Side-chain replacements in a minibinder against a Helicobacter pylori methyltransferase

The target is a cytosine-specific methyltransferase from Helicobacter pylori.

Target sequence: MYKVADIFCGAGGLSYGFSVHPYFELVWANDIDKDAILSYQANHKETQTILCDIAQLHCHNLPCVPIDILLGGPPCQSYSTLGKRKMDEKANLFKEYLRILDLVKPKIFVFENVVGLMSMQKGQLFQQICNAFKERGYILEHAILNALDYGAPQIRERVILVGVLKSFKQKFHSPKPIKTYFFLTNLYFDSP

Starting binder sequence: PKYPRDYMLEHIQEARRELKEAEAATGDPDDPEVQRLKEELSALIDSFVTLNRVASIIDEIEEN

Every structure and binding outcome here is predicted by computation, and none is measured.

1. The first mutant carries Q35L in the binder's second helix, where Q35 only grazes target Q154. Predicted binding is unchanged, so the starting sequence remains the working design. L35 finds no lasting partner, which suggests that this position contributes little to the interface.

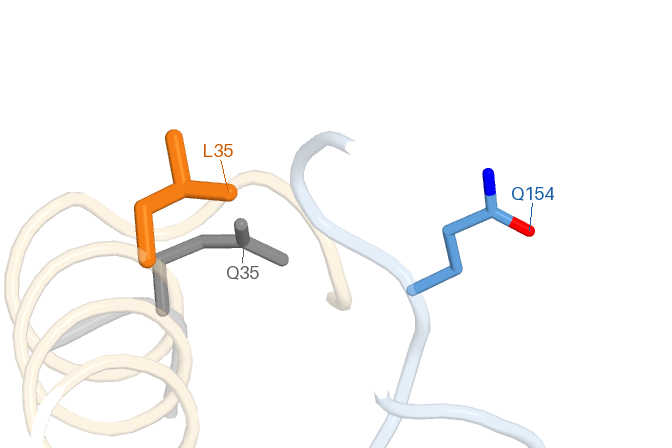
Q35L beside target Q154, with the old side chain in gray, the new one in orange and target residues in blue. Each close-up shows one of several predicted models, with close polar atoms joined by dashes; only those that persist from model to model count as bonds in the text.

2. L44M replaces a second-helix leucine that rests against target Y16. This leaves predicted binding unchanged, and L44 stays. Methionine meets the same ring, so either hydrophobic side chain seems able to cover it.

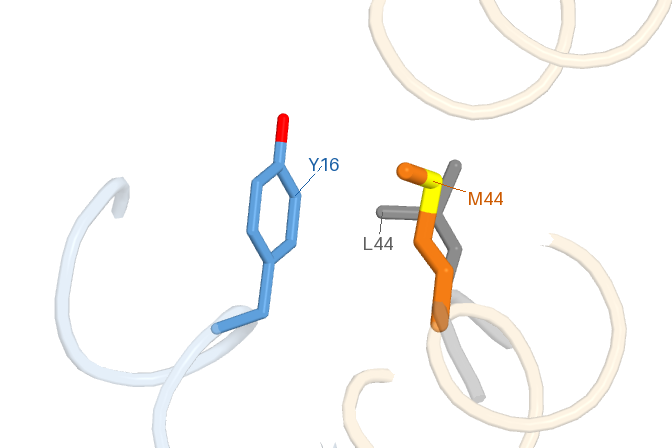
L44M with target Y16.

3. In the second helix, D59 lies against target Y23 and hydrogen-bonds to it. With D59V, predicted binding is unchanged, and the replacement is not kept. Valine makes no stable contact with the target, implying that the hydrogen bond is dispensable.

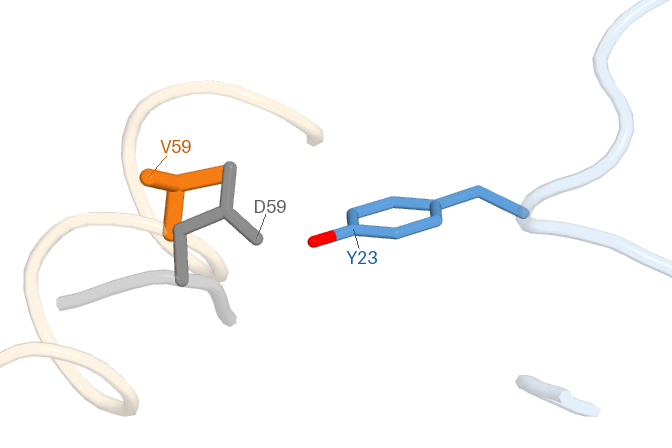
D59V with target Y23.

4. D46L replaces a second-helix aspartate that touches target L145 and forms a salt bridge with target R158, but also sits near the target's negatively charged E112. Predicted binding is improved, and L46 enters the working design. Leucine contacts target L145, A147, R156 and R158. Relief of charge repulsion, together with added nonpolar contact, probably outweighs the lost salt bridge, since even arginine offers a hydrocarbon stretch to lean on.

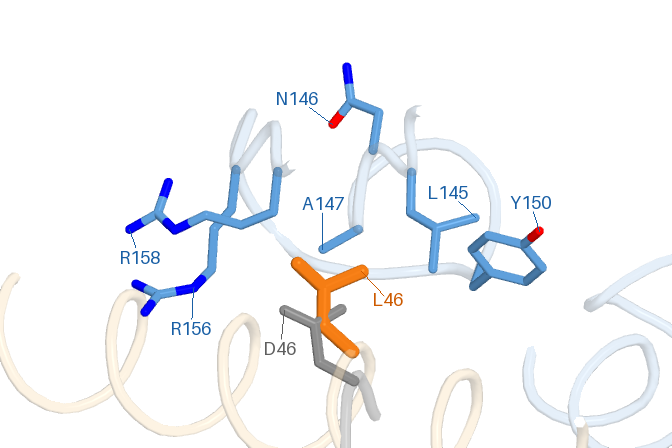
D46L among target L145, A147, R156 and R158.

5. I58A shortens a side chain late in the second helix that nestles among target Y2, F24 and I108. The mutant has reduced predicted binding, so I58 is retained. Alanine only brushes target I108 and V164, and binder V54 also loses contact with I108. A methyl group is probably too small to fill this hydrophobic patch.

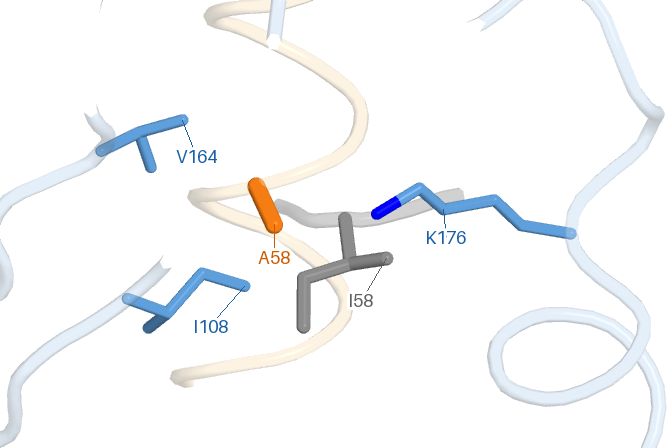
I58A near target I108 and V164, with the old binder laid onto the new pose.

6. A55S adds a hydroxyl to a second-helix residue that touches target Y23. Predicted binding is unchanged, and the working design keeps alanine. Serine touches the same tyrosine, so both small side chains appear to fit.

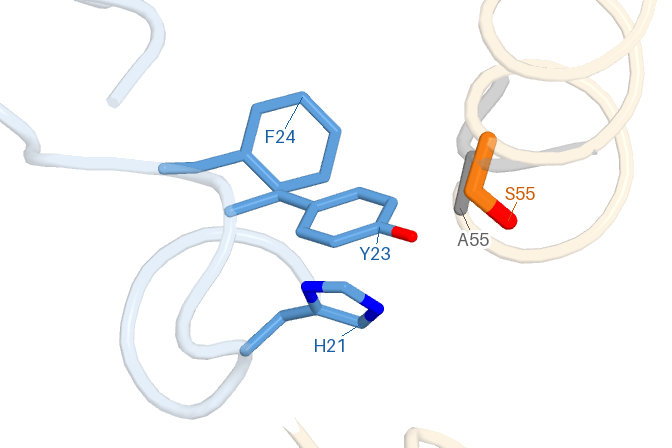
A55S near target H21, Y23 and F24.

7. This mutant combines M8G and S42Y. Binder M8, in a loop, has no regular target partner, while S42, in the second helix, touches target R156. Together they give improved predicted binding, and both are carried forward. G8 likewise stays out of contact, whereas Y42 keeps target R156, reaches A147 and A152, and hydrogen-bonds to Q154. A ring bearing a polar group plausibly suits this mixed surface, although the pair alone cannot show how much each replacement contributes.

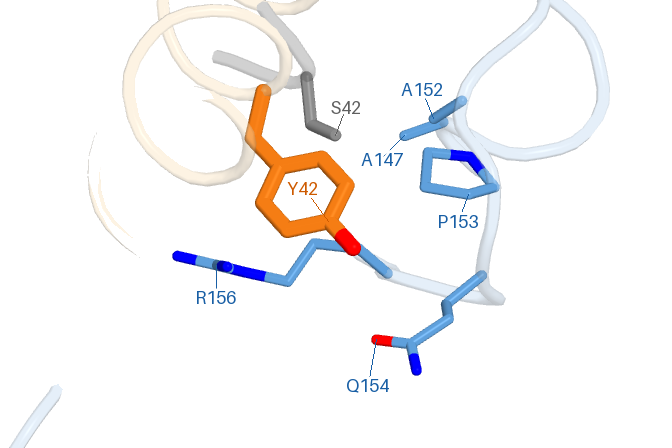
S42Y among target A147, A152, Q154 and R156.

8. D59E lengthens the second-helix acid that contacts and hydrogen-bonds to target Y23. The result is improved predicted binding, and E59 joins the working design. Yet glutamate has no persistent target contact, and binder A55 also loses touch with Y23. Valine gave up the same hydrogen bond without benefit, so the contacts do not explain the gain.

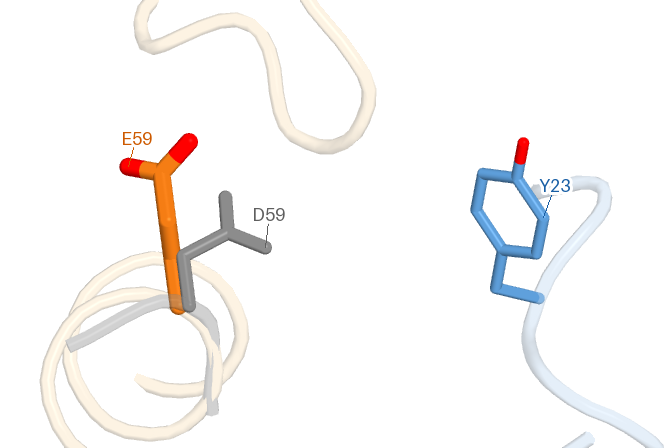
D59E with target Y23.

9. F48L replaces a second-helix ring that lies across target Y16, G17 and V20. Predicted binding is reduced, and F48 stays. Leucine only skims target Y16 and G17. Glycine leaves the surface of the target helix open, and a broad, flat ring probably covers it better than a smaller, branched side chain.

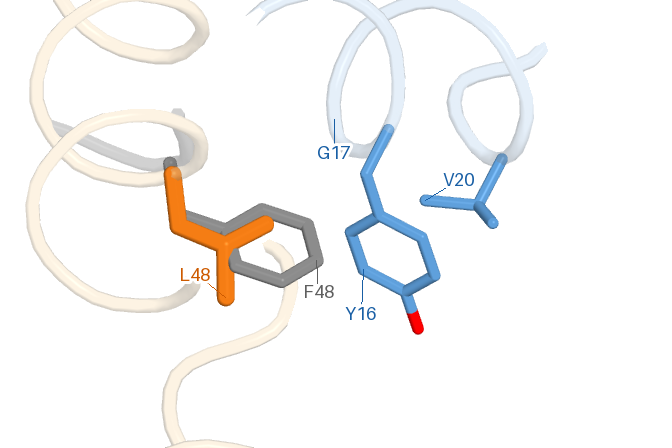
F48L with target Y16, G17 and V20.

10. I12V and L51V are made together. In the first helix, I12 lightly touches target Y150 and L184; in the second, L51 sits against target G17, F18, H21 and F24. Predicted binding is reduced, and neither is kept. V12 now contacts target L187, while V51 retains the leucine's partners. The shorter side chains may fit less snugly, but the contacts give no clear cause, and neither replacement can be singled out.

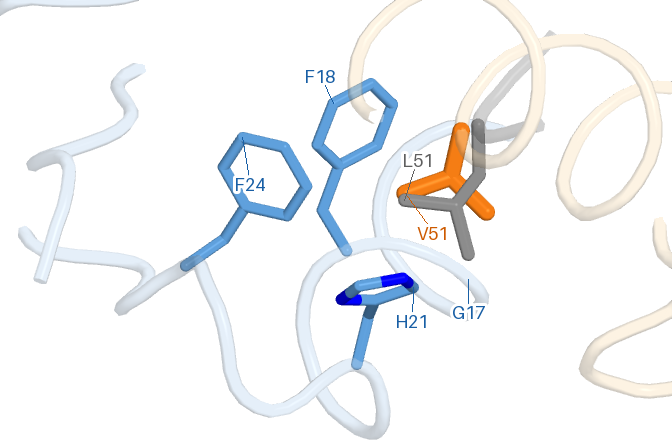
L51V among target G17, F18, H21 and F24.

11. S47F replaces a second-helix serine that touches target L14 and hydrogen-bonds to the backbone of target G13, L14 and G17. Predicted binding is greatly reduced, and the working design keeps S47. Phenylalanine contacts target G13 and Y16, but its ring cannot form those hydrogen bonds. Binder H11 and L44 also lose target Y16, suggesting that the added bulk disturbs the surrounding fit.

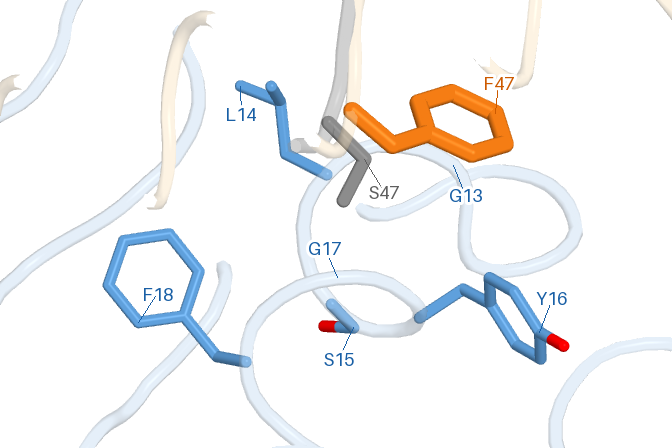
S47F beside target residues G13 through F18.

12. N52F puts a ring in the second helix where asparagine makes only glancing contact with target F182 and L184. Here predicted binding is reduced, so N52 remains. Despite those hydrophobic neighbours, F52 settles against no target residue, and binder Y3 and R16 lose target Y23 and F189, respectively. The ring may shift the binder without supplying a contact in return.

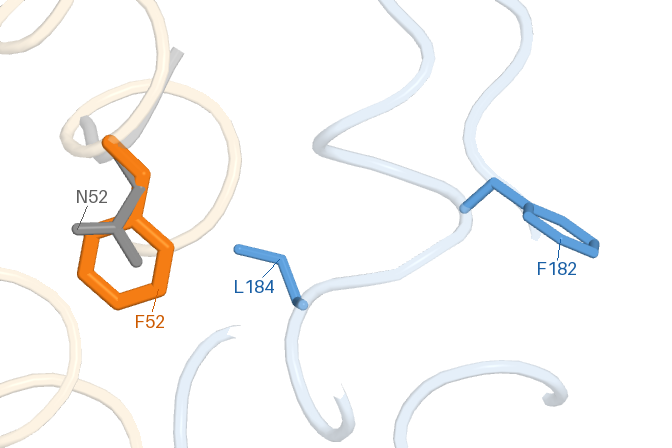
N52F near target F182 and L184.

13. S47A and E62R both alter the second helix. S47 hydrogen-bonds to the target backbone at G13, L14 and G17, and E62 hydrogen-bonds to target Y2. The double mutant shows reduced predicted binding and is set aside. A47 only grazes target G13, Y16 and G17, while R62 lies against target F172. Losing the hydrogen bonds is a likely cause, but the cost cannot be divided between the two positions.

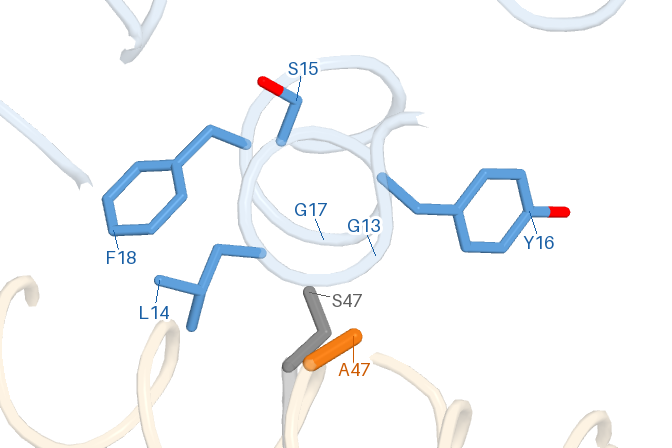
S47A beside target residues G13 through F18.

14. Y42M replaces the second-helix tyrosine that contacts target A147, A152 and R156 and hydrogen-bonds to Q154. With methionine, predicted binding is reduced, so Y42 is retained. M42 holds on to target R156 alone. Because binder G8 is present in both designs, this comparison supports a contribution from the tyrosine itself, probably through its wider coverage and its hydrogen bond.

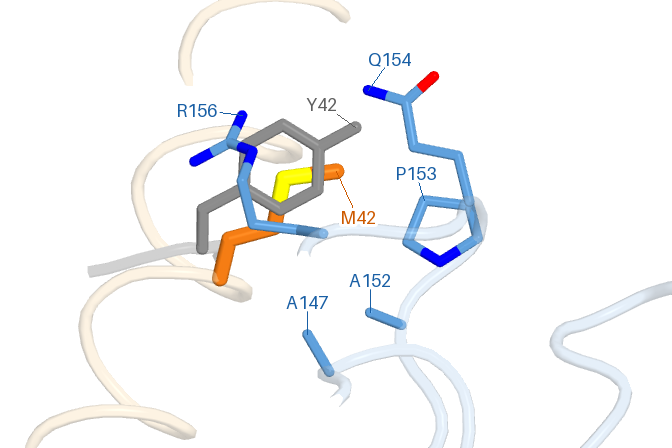
Y42M among target A147, A152, Q154 and R156.

15. S56E introduces a charge in the second helix where serine just brushes target F182. Predicted binding is unchanged, and S56 stays. Glutamate has no consistent target partner, as might be expected at a tolerant position on the rim of the interface.

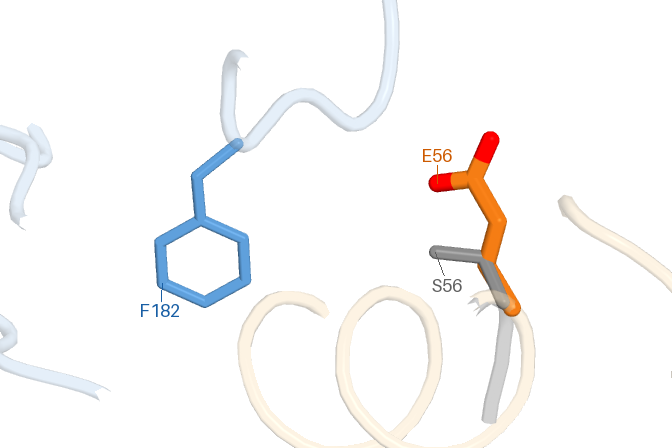
S56E with target F182.

The best design overall carries M8G, S42Y, D46L and D59E. Its predicted binding is greatly improved over the start, and its interface is modelled with confidence.

Final binder sequence: PKYPRDYGLEHIQEARRELKEAEAATGDPDDPEVQRLKEELYALILSFVTLNRVASIIEEIEEN

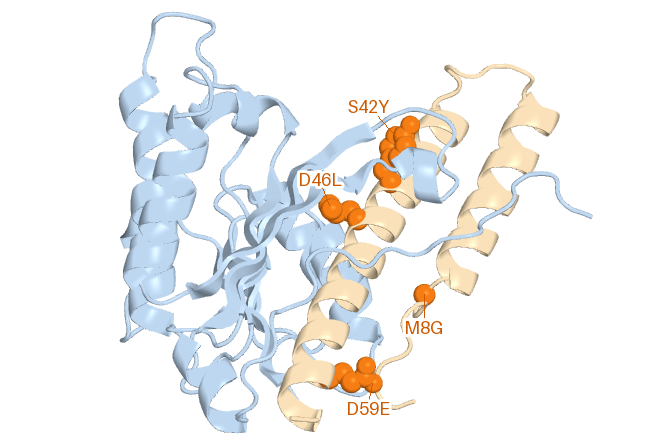
The whole final complex, with the target in pale blue, the binder in pale orange and the side chains that differ from the start as orange spheres.

Against this target, the predictions favor a binder whose second helix presents a largely hydrophobic face. Position 46 prefers leucine to aspartate, and in the final model it lies against target L14, E112 and I160. Position 48 favors an aromatic ring over target Y16, G17 and V20, and position 58 a substantial hydrophobic side chain against target Y2, F24 and I108. Binder L51 also belongs to this face, although it is varied only as part of a pair.

Polar groups are favored at particular spots: a small serine at binder position 47 that bonds to the target backbone, and a tyrosine at 42 that covers target A147, A152 and R156 while bonding to Q154. Glutamate is preferred at binder position 59 for reasons the contacts leave open, and positions 35, 44, 55 and 56 tolerate the replacements tried. The predictions argue against placing an acid near target E112, trimming binder Y42, F48 or I58, and putting a bulky ring at binder position 52 or, above all, 47.